Researcher: The target is a YciI family protein from an unclassified Corynebacterium.

Target sequence: MTTFAIEYQYNPTSEKILEHRPKHREFLANLLKEGKLLASGPITEPAGSSLIIIRLAEGATIADAEAEMEKDPFHQEGALDARTFQVWDPVLNVFQD

Starting antibody Fv, with heavy (HC) and light (LC) chains each numbered sequentially: VH: QVQLVESGGVVVQPGGSLRLSCAASGFTFSKHYMHWVRQAPGKGLEWVSLISGRGGSAHYSDSVKGRFTISRDNSKNSLYLQMNSLRTEDTALYYCAKDEGEYILLGILDAWGQGTLVTVSS VL: QSVLTQPPSASGTPGQRVTISCSGSSANIGKNIVNWYQHLPGTAPKLLIYSNRKRASGVPDRFSGSKSGTSASLAISGLQSEDEADYYCAAYDKIYRQVFGGGTKLTVL

Structure prediction before any mutation:
Amino acid sequence: MTTFAIEYQYNPTSEKILEHRPKHREFLANLLKEGKLLASGPITEPAGSSLIIIRLAEGATIADAEAEMEKDPFHQEGALDARTFQVWDPVLNVFQD
Amino acid sequence: QVQLVESGGVVVQPGGSLRLSCAASGFTFSKHYMHWVRQAPGKGLEWVSLISGRGGSAHYSDSVKGRFTISRDNSKNSLYLQMNSLRTEDTALYYCAKDEGEYILLGILDAWGQGTLVTVSS
Amino acid sequence: QSVLTQPPSASGTPGQRVTISCSGSSANIGKNIVNWYQHLPGTAPKLLIYSNRKRASGVPDRFSGSKSGTSASLAISGLQSEDEADYYCAAYDKIYRQVFGGGTKLTVL
Repeated sequence: MTTFAIEYQYNPTSEKILEHRPKHREFLANLLKEGKLLASGPITEPAGSSLIIIRLAEGATIADAEAEMEKDPFHQEGALDARTFQVWDPVLNVFQD
Repeated sequence: QVQLVESGGVVVQPGGSLRLSCAASGFTFSKHYMHWVRQAPGKGLEWVSLISGRGGSAHYSDSVKGRFTISRDNSKNSLYLQMNSLRTEDTALYYCAKDEGEYILLGILDAWGQGTLVTVSS
Repeated sequence: QSVLTQPPSASGTPGQRVTISCSGSSANIGKNIVNWYQHLPGTAPKLLIYSNRKRASGVPDRFSGSKSGTSASLAISGLQSEDEADYYCAAYDKIYRQVFGGGTKLTVL
């Protein structure tokens, strides 16, 4: 399994973020149901970003992670200022397969 | 029910210092951004400052930056505003206000206190 | 002067529809939500409208909000004597900086 750390940057008080947050959460809930989401949540201090941790099949690439997140309503509706994708090795963690 | 009760407003001389308090109840205080908003006599509402739920991020209007410090003590459900180098234009009724968002900043002030009056006068 | 411009006063008779404007810019109203607050001096301000047009809990249907471009509007239909108050629009002008309009004193004649 290959794990990715995804960080979103956004204006937390923007109309687009507030409008699309419910469908964004639904999108992440579906990833959780598929076993692909390990954790997600807003970075609360400072405001205006979130961290999303996904796990895909062995040998998955950044391009595969980008494809997985392509349908996120925050991305589709242009609500984000930026996204970053990093391969992340959780050497010390409490996750279980 | 959500309640916010401000205190500490008094008459103080220019150049003086004063600390305001706001006691919060009826919600999980540590989850919410908190704000100070003021209203000078005969004027409208002016946003003063905000602080994140855990206190790690604080921001100020240009009119008070460098003179005022917002802080919180989550064990006491209390918000504070330390005001230094007070000026006559700081004379106002000071309100404590709760941001509606849990852990996030929404900018929607869904609960307010009754205010505490600060008068800066010689 | 606030960067959000409201008329300083408005008036109407009971039963009428009154609108209160709030003019801003692309930096604030153009991309950020607009909220409205009702304030009776001597009491706490009260959230009236949030996210441009959503009514806060307990707010009657005769209050409505709208936004177009860089301007927002609060409308009160079926005006009642208890609607006499000060009304403020608010929006973020940049991240972490909320601004209020100058306020509109509504008089019910």

Modeller: All structures and binding effects here are computed, not measured.

Researcher: Would LC Ile33Leu hurt how this binder sticks to the target?

Modeller: Yes, it's predicted to hurt badly. In CDR-L1, Ile33 makes a backbone-to-backbone hydrogen bond with target Thr13 and packs against helix residues Glu15 and Leu18. With leucine, no reliable pose emerges, so the position of the side-chain branch may matter.

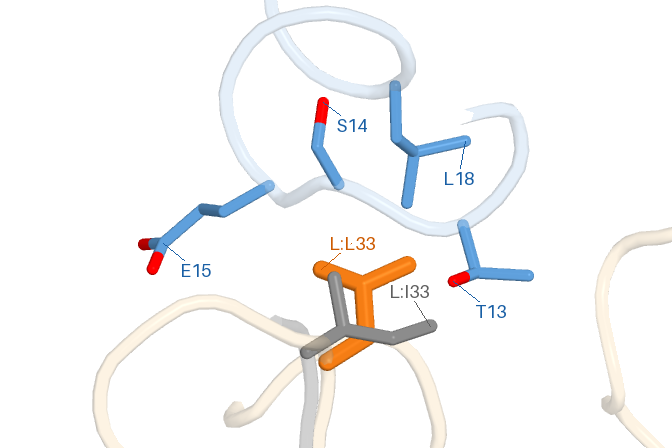
LC Ile33Leu near target Thr13, Glu15 and Leu18, with the old side chain gray, the new orange and target residues blue. Each close-up shows one of several predicted models, with close polar atoms joined by dashes; a bond that most other predictions lack is treated as absent in the text.

Researcher: Does LC Tyr92His sacrifice binding strength?

Modeller: No, predicted strength improves, and this becomes the working design. Both rings rest against target Thr13 from CDR-L3. Elsewhere, HC Leu105 leaves Thr13 and LC Lys31 loses its backbone bond to target Glu15. The contacts don't explain the gain, though a smaller polar ring may suit threonine.

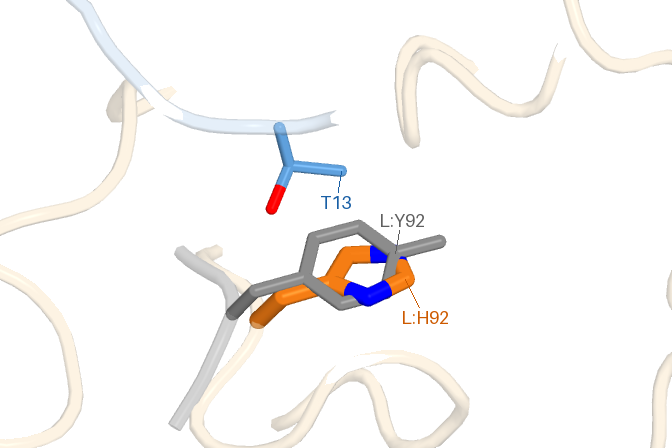
LC Tyr92His beside target Thr13.

Researcher: With His92 present, would LC Ile33Leu strengthen the grip?

Modeller: No, the predicted grip is far weaker. Isoleucine still holds target Thr13, Glu15 and Leu18, while the leucine mutant again finds no convincing placement.

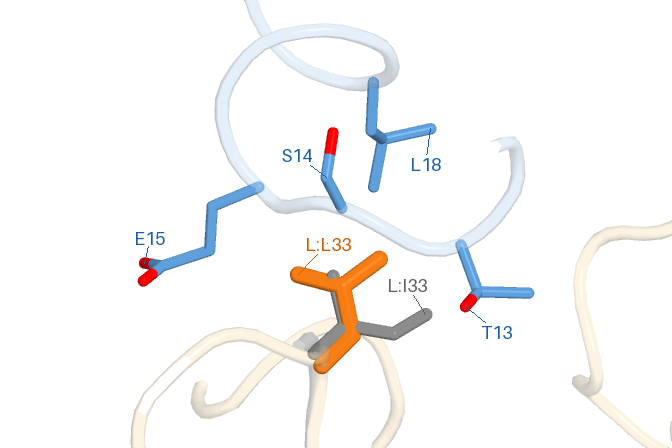
LC Ile33Leu near target Thr13, Ser14, Glu15 and Leu18.

Researcher: Does LC His92Leu weaken binding?

Modeller: Yes, sharply, in the prediction. Histidine packs against target Thr13, but with leucine the pose is uncertain. Since tyrosine also packs there, a flat ring may matter more than hydrophobicity.

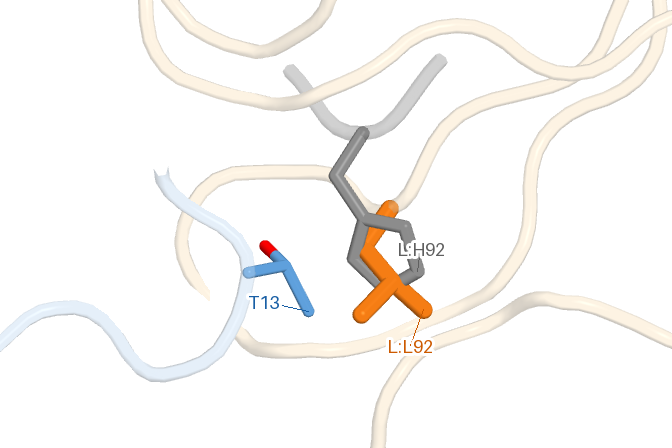
LC His92Leu beside target Thr13.

Researcher: Would HC Gly107Val hurt the binder's grip?

Modeller: Yes, it should weaken binding greatly. This CDR-H3 glycine only grazes target Thr13, and the mutant has no dependable pose. Valine may crowd the site or restrict the loop's backbone.

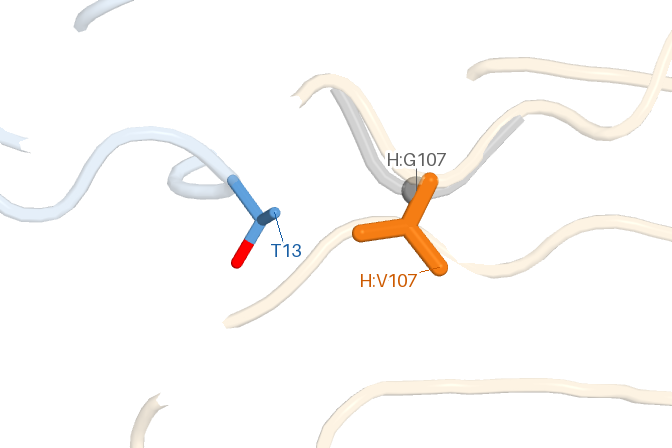
HC Gly107Val laid onto the earlier design's pose, beside target Thr13.

Researcher: What's the likely effect of HC Gly55Ser?

Modeller: Likely a loss in binding. Either residue just brushes target Glu45, so contacts don't explain it. CDR-H2 may need glycine's backbone freedom here.

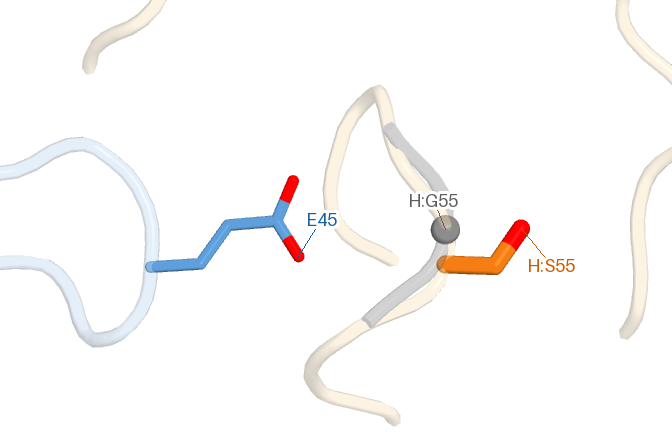
HC Gly55Ser near target Glu45.

Researcher: Would HC Gly53Asp hurt how it sticks?

Modeller: Yes, it's predicted to hurt severely. This CDR-H2 glycine hardly meets target Glu45, and aspartate leaves the complex poorly defined. Added bulk or repulsion between the acids could be responsible.

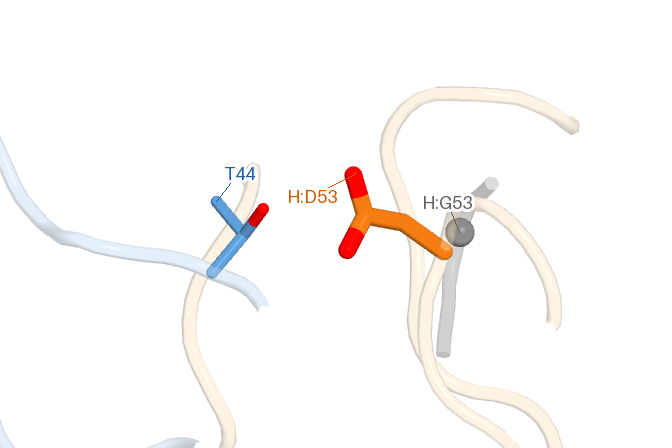
HC Gly53Asp near target Thr44.

Researcher: Does HC Tyr33Phe sacrifice strength?

Modeller: Yes, predicted strength falls. This CDR-H1 tyrosine hydrogen-bonds to the backbone of target Thr44. Phenylalanine gives no trustworthy pose, suggesting that the missing hydroxyl helps anchor the binder.

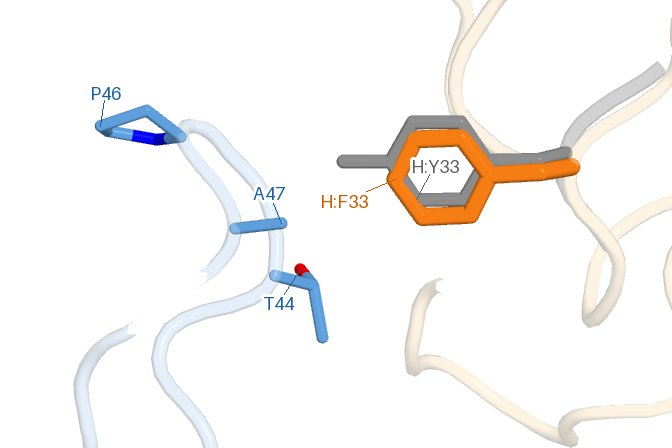
HC Tyr33Phe near target Thr44, Pro46 and Ala47.

Researcher: Would HC Leu105Asn strengthen the grip?

Modeller: No, it's expected to weaken it greatly. Leucine in CDR-H3 packs against target Ala47, whereas the mutant has no settled pose. A polar amide is probably a poor partner for alanine's methyl group.

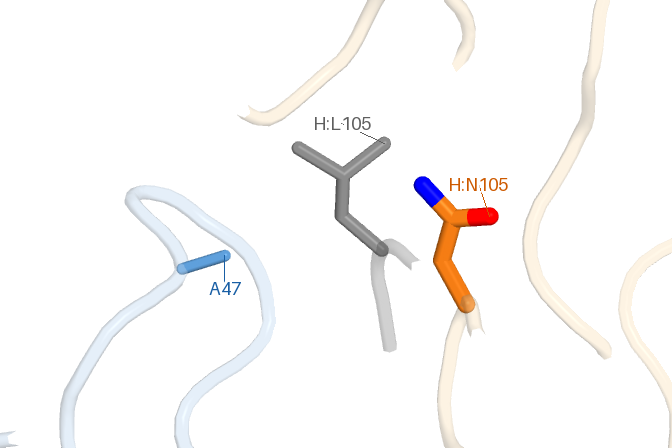
HC Leu105Asn beside target Ala47.

Researcher: Does LC Tyr96Asp weaken binding?

Modeller: Yes, it's predicted to. This CDR-L3 tyrosine packs against target Ala47 and hydrogen-bonds to its backbone, while the short aspartate keeps no stable contact. HC Tyr33 picks up a bond to that backbone and LC Lys31 regains its bond to target Glu15, apparently without compensating.

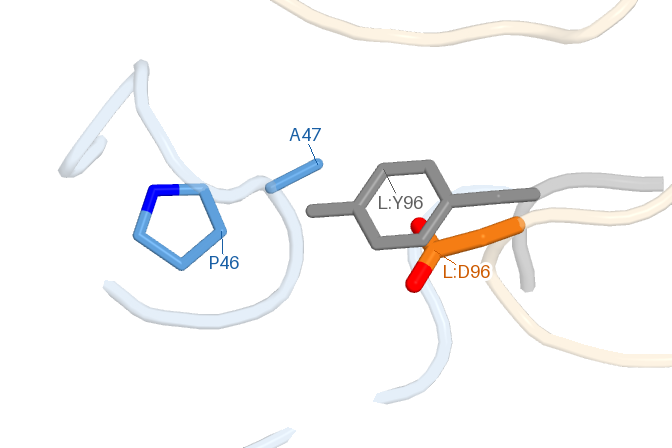
LC Tyr96Asp near target Pro46 and Ala47.

Researcher: Would HC Tyr103Trp hurt the grip?

Modeller: Yes, it should weaken binding. Tyrosine in CDR-H3 lies against target Thr44. Tryptophan also reaches Pro42 on a strand, but HC Leu105 loses its packing with target Ala47. The larger ring may displace the loop.

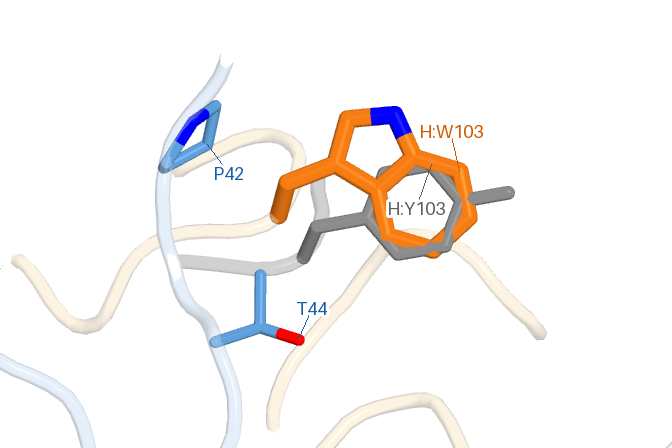
HC Tyr103Trp beside target Pro42 and Thr44.

Researcher: What's the likely effect of HC Ser57Asp?

Modeller: Likely a gain, and it joins His92 in the working design. Serine in CDR-H2 only skims target Glu45, while aspartate packs against it. Both aspartate and glutamate are acidic, so closer fit or loop shape is a likelier cause than charge.

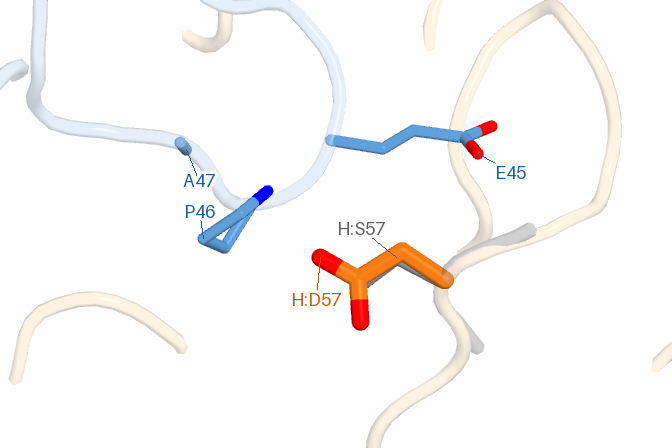
HC Ser57Asp near target Glu45, Pro46 and Ala47.

Researcher: With Asp57 in place, would LC Ile33Leu hurt how it sticks?

Modeller: Yes, it's predicted to hurt, though less drastically than before. Leucine keeps the backbone bond to target Thr13 and the packing against Leu18, but trades Glu15 packing for Thr13. Isoleucine's shape seems to fit the helix better.

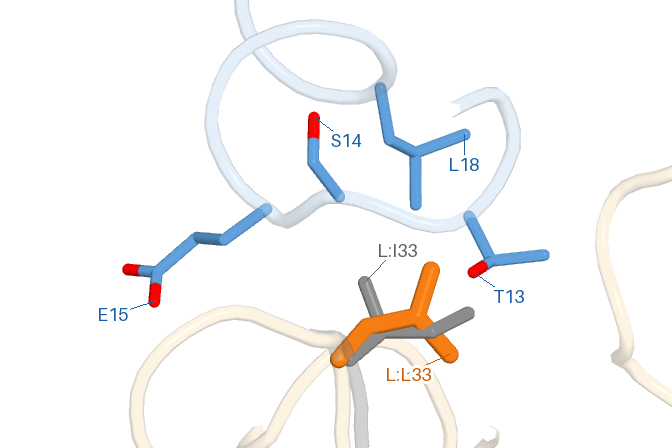
LC Ile33Leu beside target Thr13, Ser14, Glu15 and Leu18.

Researcher: Does HC Tyr103Leu sacrifice strength?

Modeller: No, predicted strength is about the same, and the working design keeps tyrosine. Leucine makes only glancing contact with target Thr44, so tyrosine's packing there seems dispensable. This position apparently tolerates shrinking better than growing.

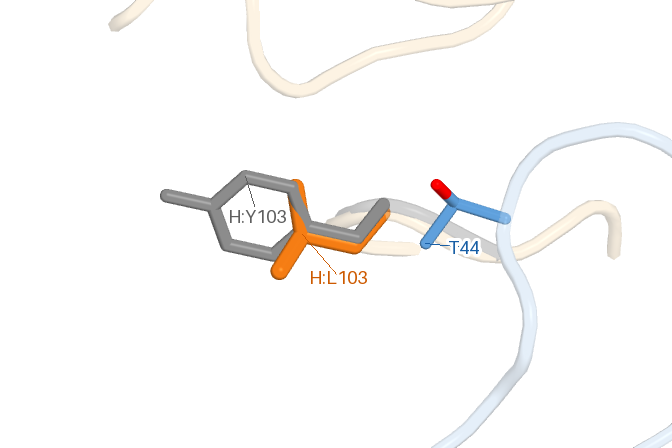
HC Tyr103Leu near target Thr44.

Researcher: Would LC His92Arg strengthen the grip?

Modeller: No, the modelled grip weakens sharply. Histidine's packing against target Thr13 gives way to an uncertain pose. A long, charged side chain seems no better than leucine at replacing a ring.

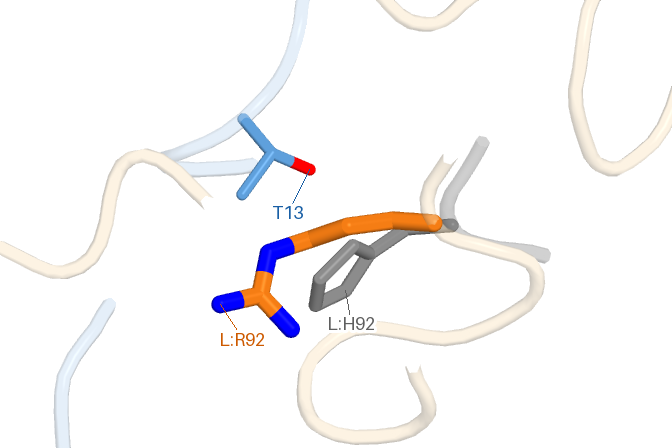
LC His92Arg beside target Thr13.

Researcher: Does LC Tyr96Phe weaken binding?

Modeller: Yes, in the prediction it does. Without the hydroxyl, the bond to target Ala47's backbone goes, and the ring only brushes Pro46 and Ala47. HC Asp57 gains packing against target Pro46, but HC Leu105 loses Ala47. Together with the aspartate mutant, this suggests both reach and hydroxyl matter.

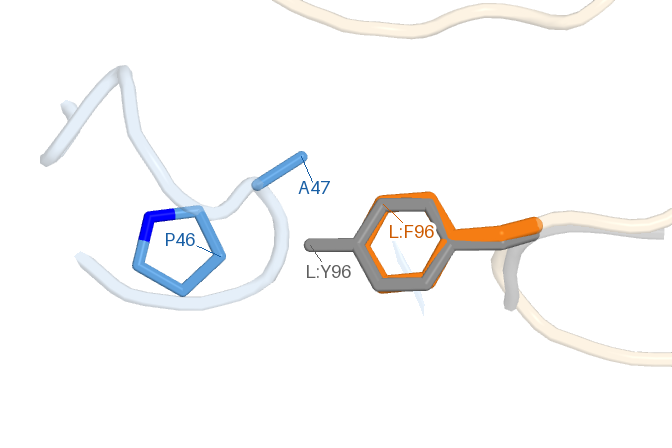
LC Tyr96Phe near target Pro46 and Ala47.

Researcher: Would LC Asn52Ser hurt the grip?

Modeller: No, it should improve it, and the substitution enters the working design. This CDR-L2 asparagine hydrogen-bonds to target Glu15 in the starting design, but scarcely reaches it by this stage. Serine restores a bond, perhaps because its compact hydroxyl is better placed.

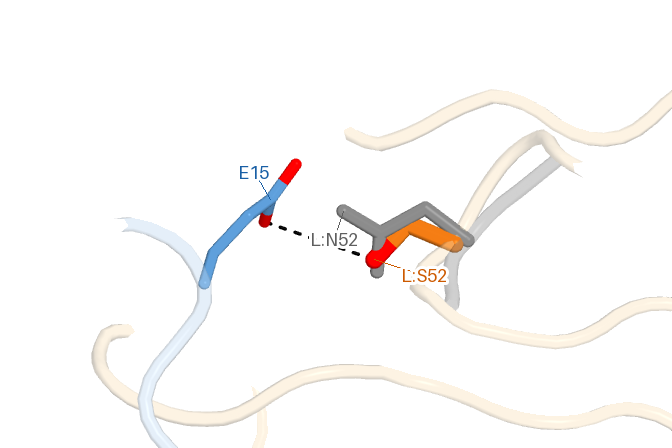
LC Asn52Ser beside target Glu15.

Researcher: What's the likely effect of HC Asp57Gly?

Modeller: Likely a large loss. Glycine replaces the packing against target Glu45 with a hydrogen bond from its own backbone. Meanwhile, HC Leu105 comes off target Ala47 and LC Ile95 off target Pro12. Removing the side chain may loosen CDR-H2 and shift the whole binder.

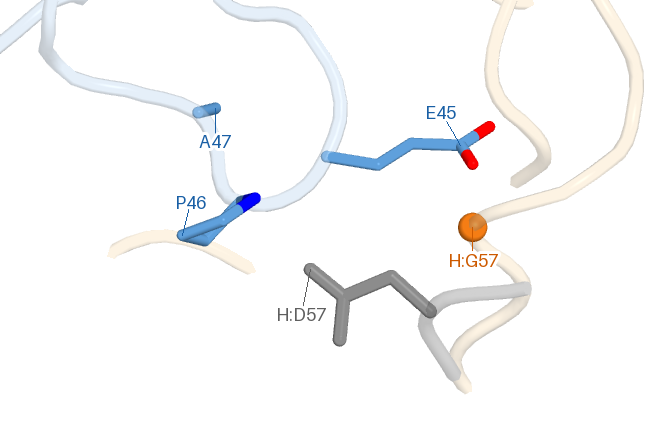
HC Asp57Gly near target Glu45, Pro46 and Ala47.

Researcher: Which design is best overall?

Modeller: The one carrying LC Tyr92His + HC Ser57Asp + LC Asn52Ser. It's predicted to bind far better than the start, with moderate confidence in its interface.

Its sequence: VH: QVQLVESGGVVVQPGGSLRLSCAASGFTFSKHYMHWVRQAPGKGLEWVSLISGRGGDAHYSDSVKGRFTISRDNSKNSLYLQMNSLRTEDTALYYCAKDEGEYILLGILDAWGQGTLVTVSS VL: QSVLTQPPSASGTPGQRVTISCSGSSANIGKNIVNWYQHLPGTAPKLLIYSSRKRASGVPDRFSGSKSGTSASLAISGLQSEDEADYYCAAHDKIYRQVFGGGTKLTVL

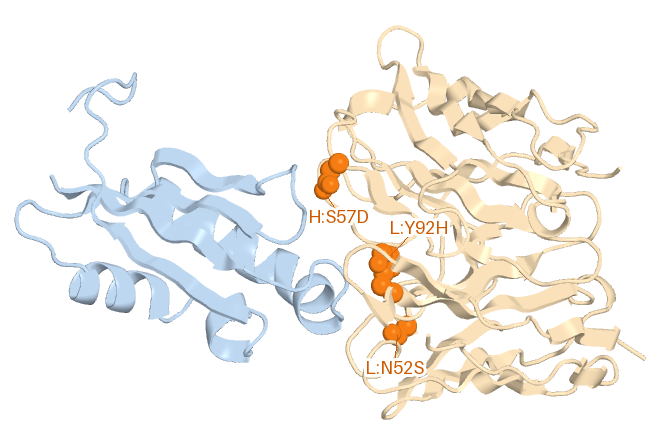
The whole final complex, with the target pale blue, the binder pale orange and side chains that differ from the start as orange spheres.

Researcher: What does this target want from a binder?

Modeller: The predictions favor holding two patches. Around target Asn11 to Leu18, they favor isoleucine at LC 33, a ring at LC 92, preferably histidine, against target Thr13, and serine at LC 52 to bond with target Glu15. LC Lys67 adds a salt bridge to Glu15, LC Asn32 bonds to target Asn11 and Thr13, and LC Ile95 and HC Leu106 cover target Pro12 and Leu18, though these four are untested.

Around target Pro42 to Ala47, they favor tyrosines at HC 33 and LC 96, whose hydroxyls reach the target backbone, and nonpolar HC Leu105 against Ala47. Target Glu45 takes hydrogen bonds from HC Ser52 and the backbone of HC Gly56, plus packing from HC Asp57.

They disfavor removing those tyrosine hydroxyls, leucine at LC 33, leucine or arginine at LC 92, a polar HC 105, extra bulk at HC 103 and glycine at HC 57. The glycines at HC 53, 55 and 107 look best left alone, however little they touch the target.